Scientist: The target is large ribosomal subunit protein mL67 (mhr1) from Schizosaccharomyces pombe: MLEKNKYLYIFRHIQTNQVLLSQGNVLKKTALFQLPYPLQKPVAPNGMRPAKLRKDHWVPLLKVEFPNESMFQSVFMQLLNYRKYRSVQPLTSDLLKLPIPVRRRKIMRQEVPNTIADLADILNKEKFPENSVRLQLSDKSDSEYADWPPSVQIDSEEIKLSRGFREKTTVDEAR

The starting antibody Fv, numbered sequentially along each chain, is: VH: QVQLVQSGSELKKPGASVKVSCKASGYTFRSYWMNWVRQAPGQGLEWMGWINTYSGEPTYAQGFTGRFVFSLDTSVSTAYLQISSLKAEDTAVYYCARGPYLSYFDYWGQGTLVTVSS VL: DIQLTQSPSFLSASVGDRVTITCRASQDISSYLAWYQQKPGKAPKLLIYDASTLESGVPSRFSGSGSGTEFTLTISSLQPEDFATYYCQQDYEYPTFGGGTKVEIK

Predicted complex (target, then binder):
């Protein structure tokens, strides 16, 4: 039987460095529900339109290919839970001393390293076969936020920001 | 092998309550959210909301925020829809449907007819 | 909410006909559209997701196309078992369904 989606796409906001997790290479408007701050206006809990999605404000951070859909779904749901858990934690006293705009910017700057560390933590706990999970980054230095298990193969080629998550053509592969 | 089996049809009077069950098998229950969809007799499909099967957090569509409650029992891989203060217009078939996070619905229960009449 | 308008609401066709059903979205939904088949007394069955991806086990005579606001479901050669009601559904935002298209024997 054909496998359904087995790709995780992670986007970064060009100004705030906030992170969105996605099942597709084009963001859905509902992805904005992942954000705790004013970029996302809560629509009434009963239904609801998310705030406007500015697709030109979100660029690739990383892409992960899993062995199958079941493994993707498990990791994706765990990542969402890590983000929810972090979003409800009490602020530290050091953060509370900061003016609100400075505090928010400091918290947002942690989203990229925190998300990468969470992904690696989940993958280190899972029992995937060696080299079965392919990771591609827009900036390969971002891999340094975590220690990766043997199951992860980090792609040598970076994601080109001007191309989004679009894969190379078959002509390039033939070479 | 993925299967969603719903509880049987219900005949109720206005003002009563009903609890519809949806038992999942053949997959990891907490990896796919559960949705509820209503279909009134002779009408189209209407999404009622979803429940995050990992956290238990429900989200309700507009029009379903009062008398409708989604819940889970993860120990038996079962989702529930409870409707209180039943009205005649609640007469419908209620489907559970599974899907990836915020996506299409790849597997559906057989439906539960709830009939509300005086 | 994103409104989906299906056309036609009804269509009569003969076995072997090429059938095309249209779904128009009130705003750009990229490729986040699914198609379902529902027979009387039965649950809906997923046919197509992501506008054009055929669900496993669905006959190849079914195809989907479109992006943005205009989408089509095509049945290349209608079979007796294809007489049913068809629904589109978007998953770009909170899910919504089209009004349905009933395909009947001519």
């Amino acid at each position: 039987m054909l496998e359904k989606n087995k790709y995780l796409y992670i986007f970064r906001h060009i100004q705030t460095n906030q992170v969105l997790l996605s099942q597709g290479n084009v963001l859905k408007k509902t992805a904005l529900f992942q954000l705790p701050y004013p970029l996302q206006k809560p629509v009434a809990p009963n239904g609801m339109r998310p705030a406007k999605l500015r697709k030109d404000h979100w660029v690739p951070l990383l892409k992960v290919e899993f062995p199958n859909e079941s493994m993707f779904q498990s990791v994706f749901m765990q990542l969402l839970n890590y983000r929810k858990y972090r979003s409800v934690q009490p602020l530290t006293s050091d953060l509370l001393k900061l003016p609100i705009p400075v505090r928010r910017r400091k918290i947002m700057r942690q989203e990229v390293p925190n998300t990468i560390a969470d992904l690696a933590d989940i993958l280190n706990k899972e029992k995937f076969p060696e080299n079965s999970v392919r990771l591609q980054l827009s900036d390969k230095s971002d891999s340094e936020y975590a220690d990766w298990p043997p199951s992860v193969q980090i792609d040598s080629e970076e994601i080109k920001l001007s191309r989004g998550f679009r894969e190379k053509t078959t002509v390039d592969e033939a070479r | 092998q993925v299967q969603l089996v719903q509880s049987g049809s219900e005949l109720k009077k206005p003002g009563a309550s009903v609890k519809v069950s949806c038992k999942a098998s053949g997959y990891t229950f907490r990896s796919y959210w559960m949705n509820w969809v209503r279909q009134a007799p002779g009408q189209g499909l209407e999404w009622m909301g979803w429940i995050n099967t990992y956290s238990g957090e429900p989200t309700y569509a507009q029009g379903f925020t009062g008398r409708f409650v989604f819940s889970l029992d993860t120990s038996v891989s079962t989702a529930y829809l409870q409707i209180s203060s039943l009205k005649a217009e609640d007469t419908a078939v209620y489907y559970c449907a599974r899907g990836p996070y915020l996506s299409y619905f790849d597997y559906w229960g057989q439906g539960t007819l709830v009939t509300v009449s005086s | 909410d994103i409104q989906l308008t299906q056309s036609p609401s009804f269509l009569s066709a003969s076995v072997g006909d090429r059938v095309t059903i249209t779904c128009r979205a009130s705003q750009d939904i990229s490729s986040y559209l699914a198609w379902y088949q529902q027979k009387p007394g039965k649950a809906p069955k997923l046919l197509i997701y992501d506008a054009s991806t055929l669900e496993s086990g669905v006959p190849s005579r079914f195809s989907g196309s479109g992006s943005g606001t205009e989408f089509t479901l095509t049945i290349s050669s209608l079979q007796p078992e294809d007489f049913a009601t068809y629904y589109c559904q978007q998953d770009y935002e909170y899910p919504t369904f089209g009004g349905g298209t009933k395909v009947e024997i001519k």

Colleague: All structures and changes in binding here are computed predictions, not measurements.

Scientist: The first design changes heavy Trp33 to Gly and light Asp28 to Gly. The tryptophan rests against target Met77, while the aspartate has no stable contact. Is it worth it?

Colleague: Probably not; binding is predicted to fall sharply. No reliable complex emerges, so there are no contacts to explain the loss, and neither change can be blamed alone.

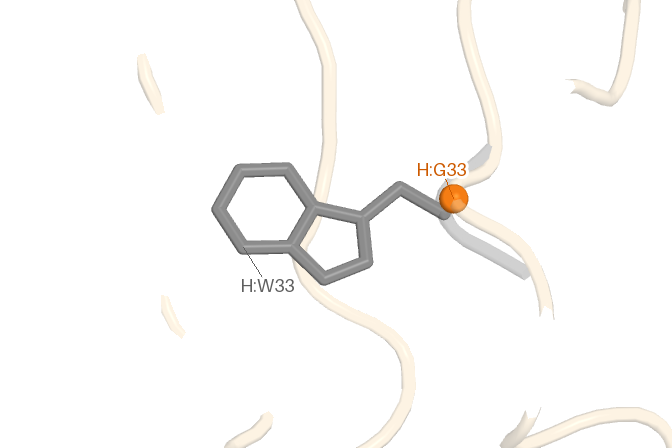
Heavy Trp33 to Gly, with the old binder laid onto the new pose; close-ups show old side chains in gray, new ones in orange and any target residues in blue. The close-ups each come from a single predicted structure, whose polar contacts are dashed; some don't hold up in repeat predictions, and the text doesn't count them.

Scientist: What is the expected effect of heavy Trp33 to Gly with heavy Asn52 to Ser? Both original residues meet target Met77, the asparagine only faintly.

Colleague: The pair is expected to diminish binding greatly. Again the antibody cannot be placed with confidence. Both designs share heavy Gly33, but neither tests it alone, so the cause stays open.

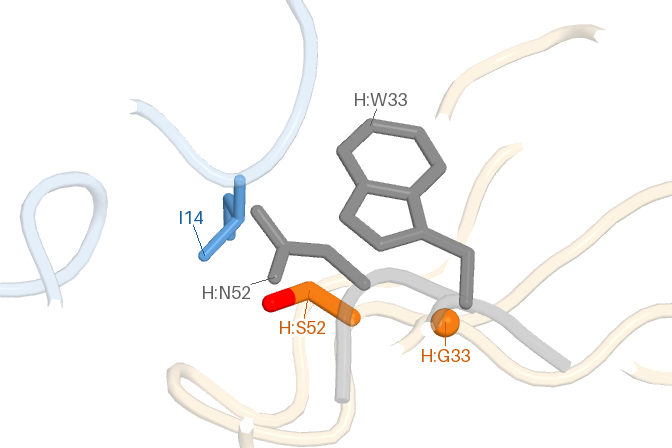
Heavy Trp33 to Gly and Asn52 to Ser with target Ile14, the old binder laid onto the new pose.

Scientist: Does heavy Trp33 to Ala alone, removing the ring that lies on target Met77, tighten or loosen the modelled complex?

Colleague: It tightens it considerably, and this design becomes the parent. The alanine makes no lasting contact. Light Ser56 now meets target Met1, while heavy Tyr101 and Ser103 lose contacts with target Gln23, and light Glu93 leaves target Pro50. That hardly explains the gain, though removing the bulky ring may let the surfaces settle together better.

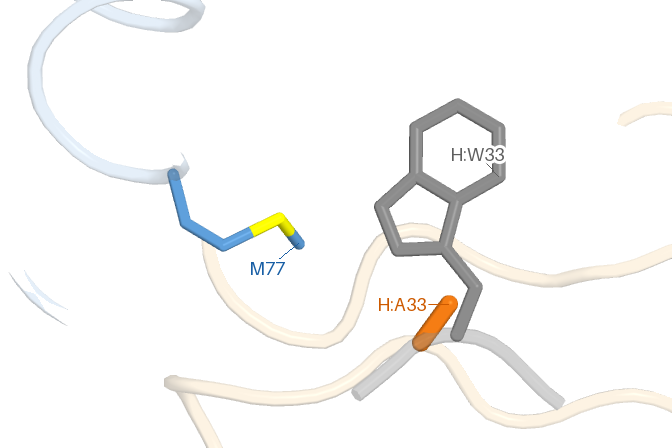
Heavy Trp33 to Ala, with target Met77.

Scientist: Take heavy Ala33 to Gly with heavy Tyr104 to Phe. The alanine has no steady partner, and the tyrosine grazes target Lys4 and Glu69. Does this variant lose affinity?

Colleague: Yes, a large loss is predicted, with no dependable binding arrangement. Only a methyl and a hydroxyl are removed, but their effects cannot be separated.

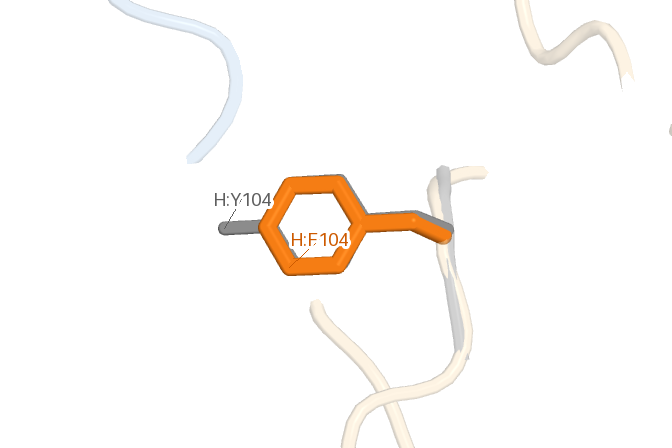
Heavy Tyr104 to Phe, with the old binder laid onto the new pose.

Scientist: Is heavy Ala33 to Gly worth trying with light Ser30 to Asp? That serine brushes target Val26 and Lys55.

Colleague: Probably, yes. A gain in binding is predicted, and both changes enter the parent. Light Asp30 lies against target Val26 and forms a salt bridge with target Arg166, while heavy Gly33 makes no steady contact. Light Asp91 gains a backbone hydrogen bond to target Lys28 and light Tyr92 reaches target Lys55, though the target Met1 contact goes. The new charge pair may help, and glycine is evidently acceptable in this combination.

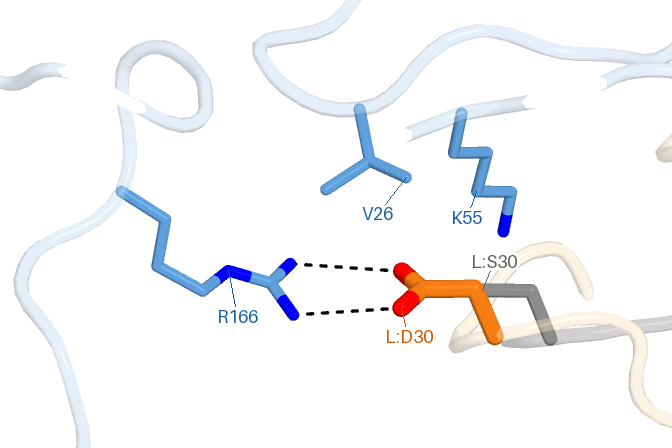
Light Ser30 to Asp, with target Val26, Lys55 and Arg166.

Scientist: What should I expect from light Asp30 to Asn with light Thr53 to Arg? The aspartate holds that bridge to target Arg166, and the threonine has no regular contact.

Colleague: Essentially no effect on binding is expected, so the parent stays. Light Asn30 loses the bridge and only skims target Val26. Light Arg53 leans on target Leu2 and hydrogen-bonds to the backbone of target Glu3, but sits near the like charge of target Arg175. Gains and losses may cancel.

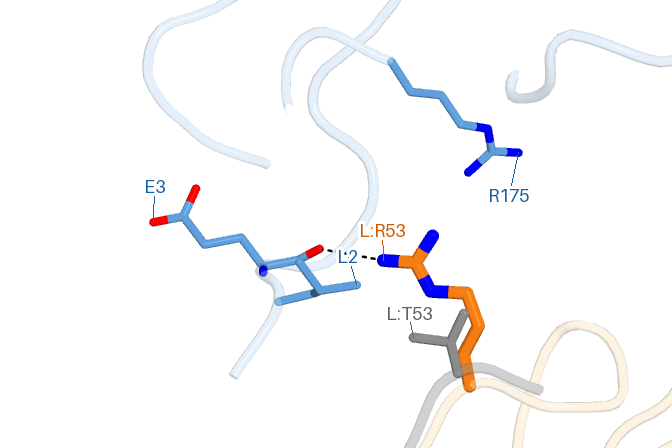
Light Thr53 to Arg, with target Leu2, Glu3 and Arg175.

Scientist: Consider heavy Tyr104 to Ala with light Asp30 to Ser, replacing the ring near target Lys4 and Glu69 and the partner of target Arg166. Is the complex tighter or looser?

Colleague: The modelled complex is much looser, with no trustworthy placement. The ring touches little of the target but might support its own loop, although this pair cannot establish that.

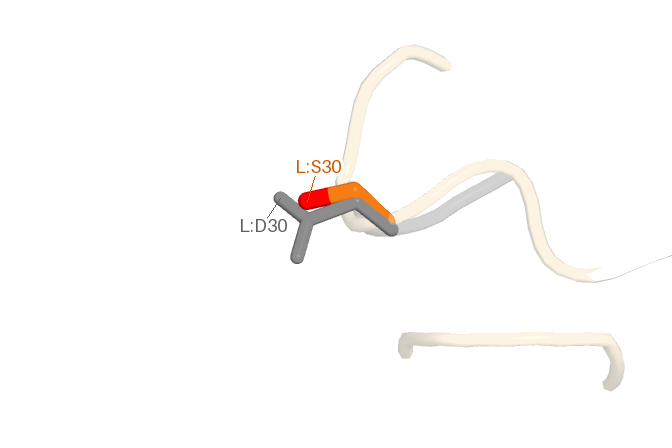
Light Asp30 to Ser, with the old binder laid onto the new pose.

Scientist: Heavy Leu102 sits against target Thr30 and makes a backbone hydrogen bond with target Lys28. Does heavy Leu102 to Phe, again with light Asp30 to Ser, cost affinity?

Colleague: Yes, predicted affinity drops steeply. The structure is too uncertain to read contacts from. A rigid aromatic ring may fit poorly where leucine sits, but it is not the only change.

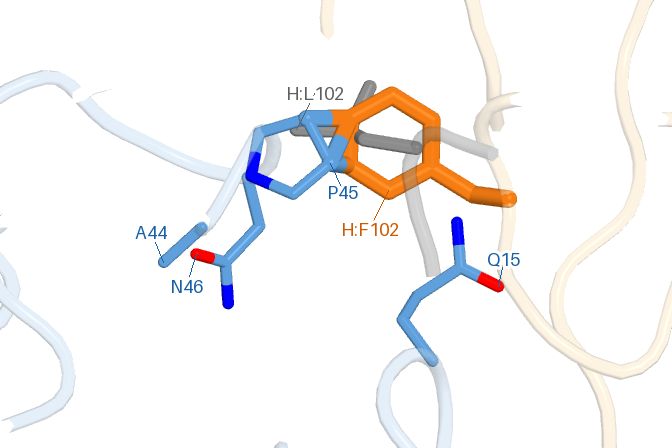
Heavy Leu102 to Phe with target Gln15, Ala44, Pro45 and Asn46, the old binder laid onto the new pose.

Scientist: How about light Asp30 to Ser, Thr53 to Lys and Tyr94 to Trp? The aspartate pairs with target Arg166, the threonine lacks a partner, and the tyrosine rests on target Phe33. Worth it?

Colleague: Not for binding; little change is expected, and the parent stands. Light Trp94 spreads over target Thr30, Phe33 and Pro45, light Ser30 hydrogen-bonds to target Glu167, and light Lys53 just reaches target Glu3. Broader packing may offset the lost bridge. Since light Ser30 is tolerated here, the heavy changes look likelier causes of the previous two losses.

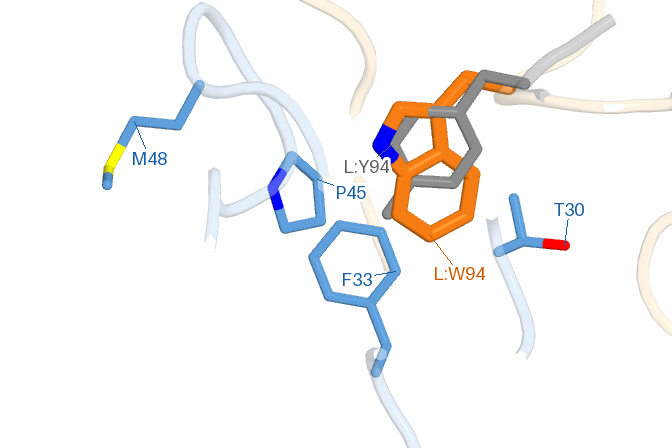
Light Tyr94 to Trp, with target Thr30, Phe33, Pro45 and Met48.

Scientist: What is the expected effect of heavy Leu102 to Glu with light Asp30 to Ser? The leucine contacts target Lys28 and Thr30, the aspartate target Val26 and Arg166.

Colleague: Binding is expected to weaken greatly. Heavy Glu102 keeps the backbone bond to target Lys28, but trades packing on target Thr30 for a hydrogen bond. Light Ser30 makes only glancing contacts, and light Asp91 loses its backbone bond to target Lys28. Taking a carboxylate out of water is costly, and one hydrogen bond may not repay that.

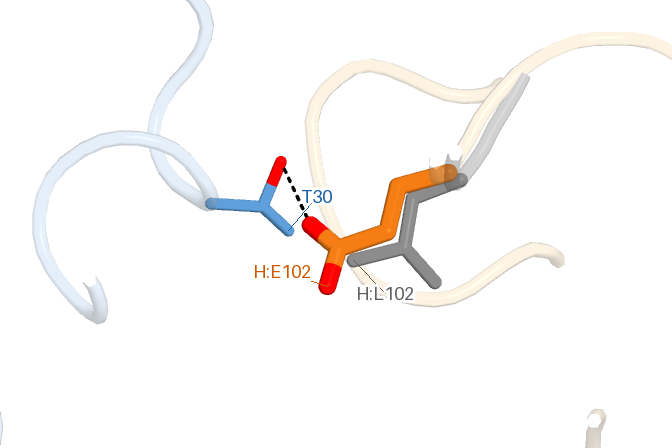
Heavy Leu102 to Glu, with target Thr30.

Scientist: Now combine heavy Glu57 to Asp with light Asp30 to Ser, Thr53 to Arg, Glu93 to Asp and Tyr94 to Phe. In the parent, heavy Glu57 grazes target Lys84 and light Thr53 has no steady contact. Light Asp30, Glu93 and Tyr94 meet target Arg166, Lys29 and Phe33, respectively. Does the complex tighten or loosen?

Colleague: It tightens slightly in the model, making this the parent. Heavy Asp57 forms a salt bridge with target Lys84, and light Asp93 with target Lys29 and Arg49. Light Phe94 nestles against target Thr30, Phe33 and Arg49, while light Ser30 and Arg53 make only faint contact. The shorter acids may place their charges better, but no single change can take the credit.

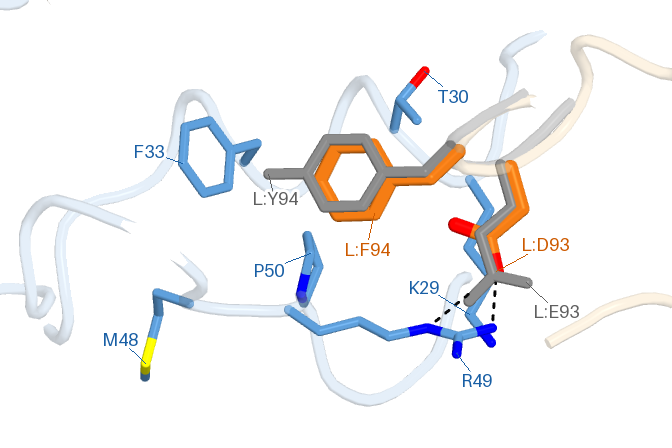
Light Tyr94 to Phe and Glu93 to Asp, with target residues including Lys29, Thr30, Phe33 and Arg49.

Scientist: Is affinity lost with heavy Gly33 to Ser, heavy Asp57 to Glu and light Asp93 to Glu? The glycine has no stable contact, and the aspartates bridge to target Lys84, Lys29 and Arg49.

Colleague: Yes, affinity is predicted to fall. Heavy Ser33 brushes target Met77, and heavy Glu57 keeps its bridge. Light Glu93 holds target Arg49 but releases target Lys29. That lost pairing could be responsible, as could the added serine side chain.

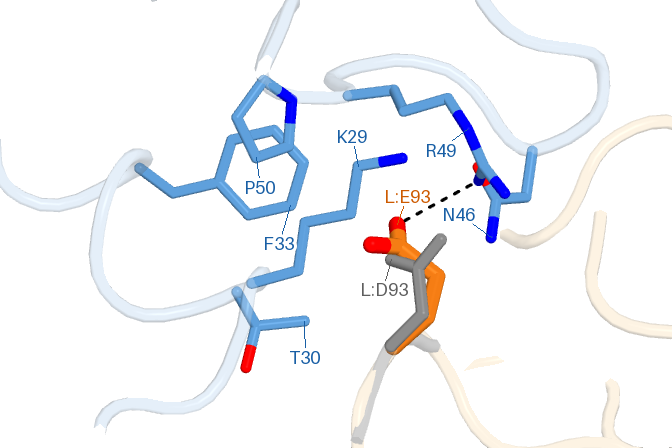
Light Asp93 to Glu, with target residues including Lys29, Asn46 and Arg49.

Scientist: Heavy Ser31 lies on target Gln73, and light Arg53 skims target Leu2. Would heavy Ser31 to Leu with light Arg53 to Glu pay off?

Colleague: Probably not; predicted binding looks weaker, though that is uncertain, and the parent is kept. The leucine adds contact with target Ser74, and light Glu53 forms a salt bridge with target Lys4. However, heavy Asp106 loses its bridge to that lysine, and heavy Tyr101 leaves target Met77. The new contacts may simply displace useful ones.

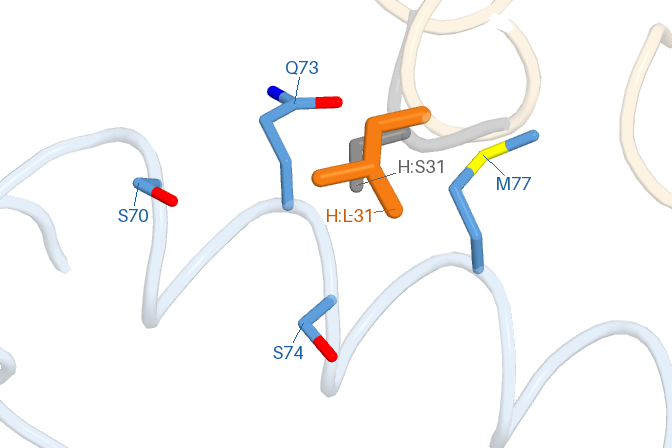
Heavy Ser31 to Leu, with target Ser70, Gln73, Ser74 and Met77.

Scientist: What is expected from heavy Tyr104 to Trp alone, given the tyrosine's marginal contact with target Lys4 and Glu69?

Colleague: Binding is expected to stay about the same, so the change is not kept. The tryptophan presses against target Lys4 and heavy Ser103 hydrogen-bonds to target Gln23, but light Asp91 loses its backbone bond to target Lys28. There seems to be room for a larger ring, without net benefit.

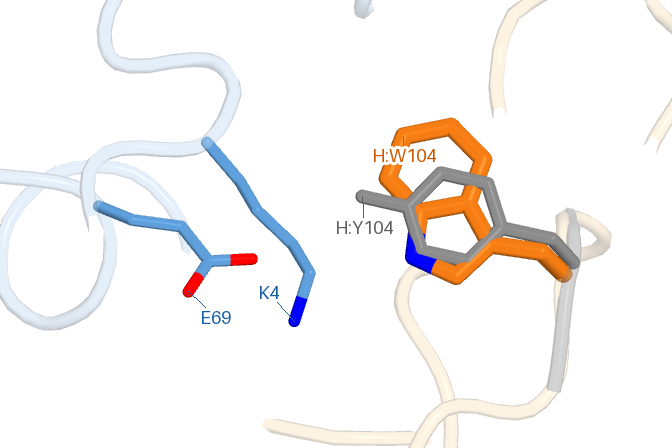
Heavy Tyr104 to Trp, with target Lys4 and Glu69.

Scientist: Which design is best overall?

Colleague: The current parent, which is predicted to bind far better than the start. It carries heavy Gly33 and Asp57 with light Arg53, Asp93 and Phe94: VH: QVQLVQSGSELKKPGASVKVSCKASGYTFRSYGMNWVRQAPGQGLEWMGWINTYSGDPTYAQGFTGRFVFSLDTSVSTAYLQISSLKAEDTAVYYCARGPYLSYFDYWGQGTLVTVSS VL: DIQLTQSPSFLSASVGDRVTITCRASQDISSYLAWYQQKPGKAPKLLIYDASRLESGVPSRFSGSGSGTEFTLTISSLQPEDFATYYCQQDYDFPTFGGGTKVEIK

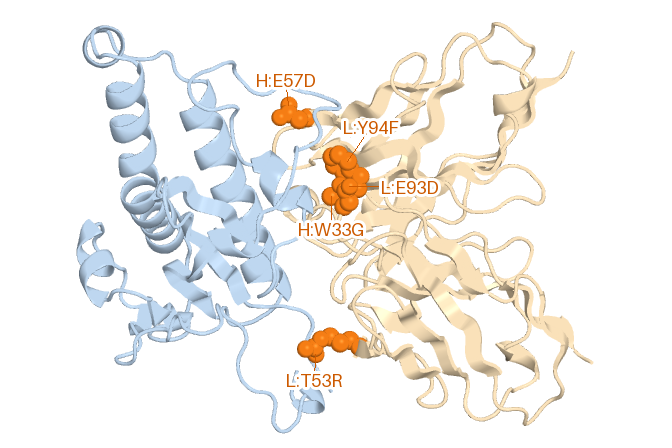
The whole final complex, with the target pale blue, the binder pale orange and side chains that differ from the start as orange spheres.

Scientist: So what does this target want from a binder?

Colleague: The predictions favor acids facing its positive charges: heavy Asp57 at target Lys84, heavy Asp106 and light Glu55 at target Lys4, light Asp91 at target Lys28, and light Asp93 at target Lys29 and Arg49. Aromatic rings supply much of the packing. Heavy Tyr32, Tyr54 and Tyr101 cover the target's helical face from Glu69 to Asn81, while light Tyr32, Tyr92 and Phe94 cover its stretch from Val26 to Phe33.

They also favor a small residue over tryptophan at heavy position 33, where alanine gives the clearest gain and glycine depends on the accompanying changes. Leucine is preferred at heavy 102, and tyrosine or tryptophan at heavy 104. Phenylalanine or glutamate at the former and alanine or phenylalanine at the latter look best avoided, though each appears only alongside another change.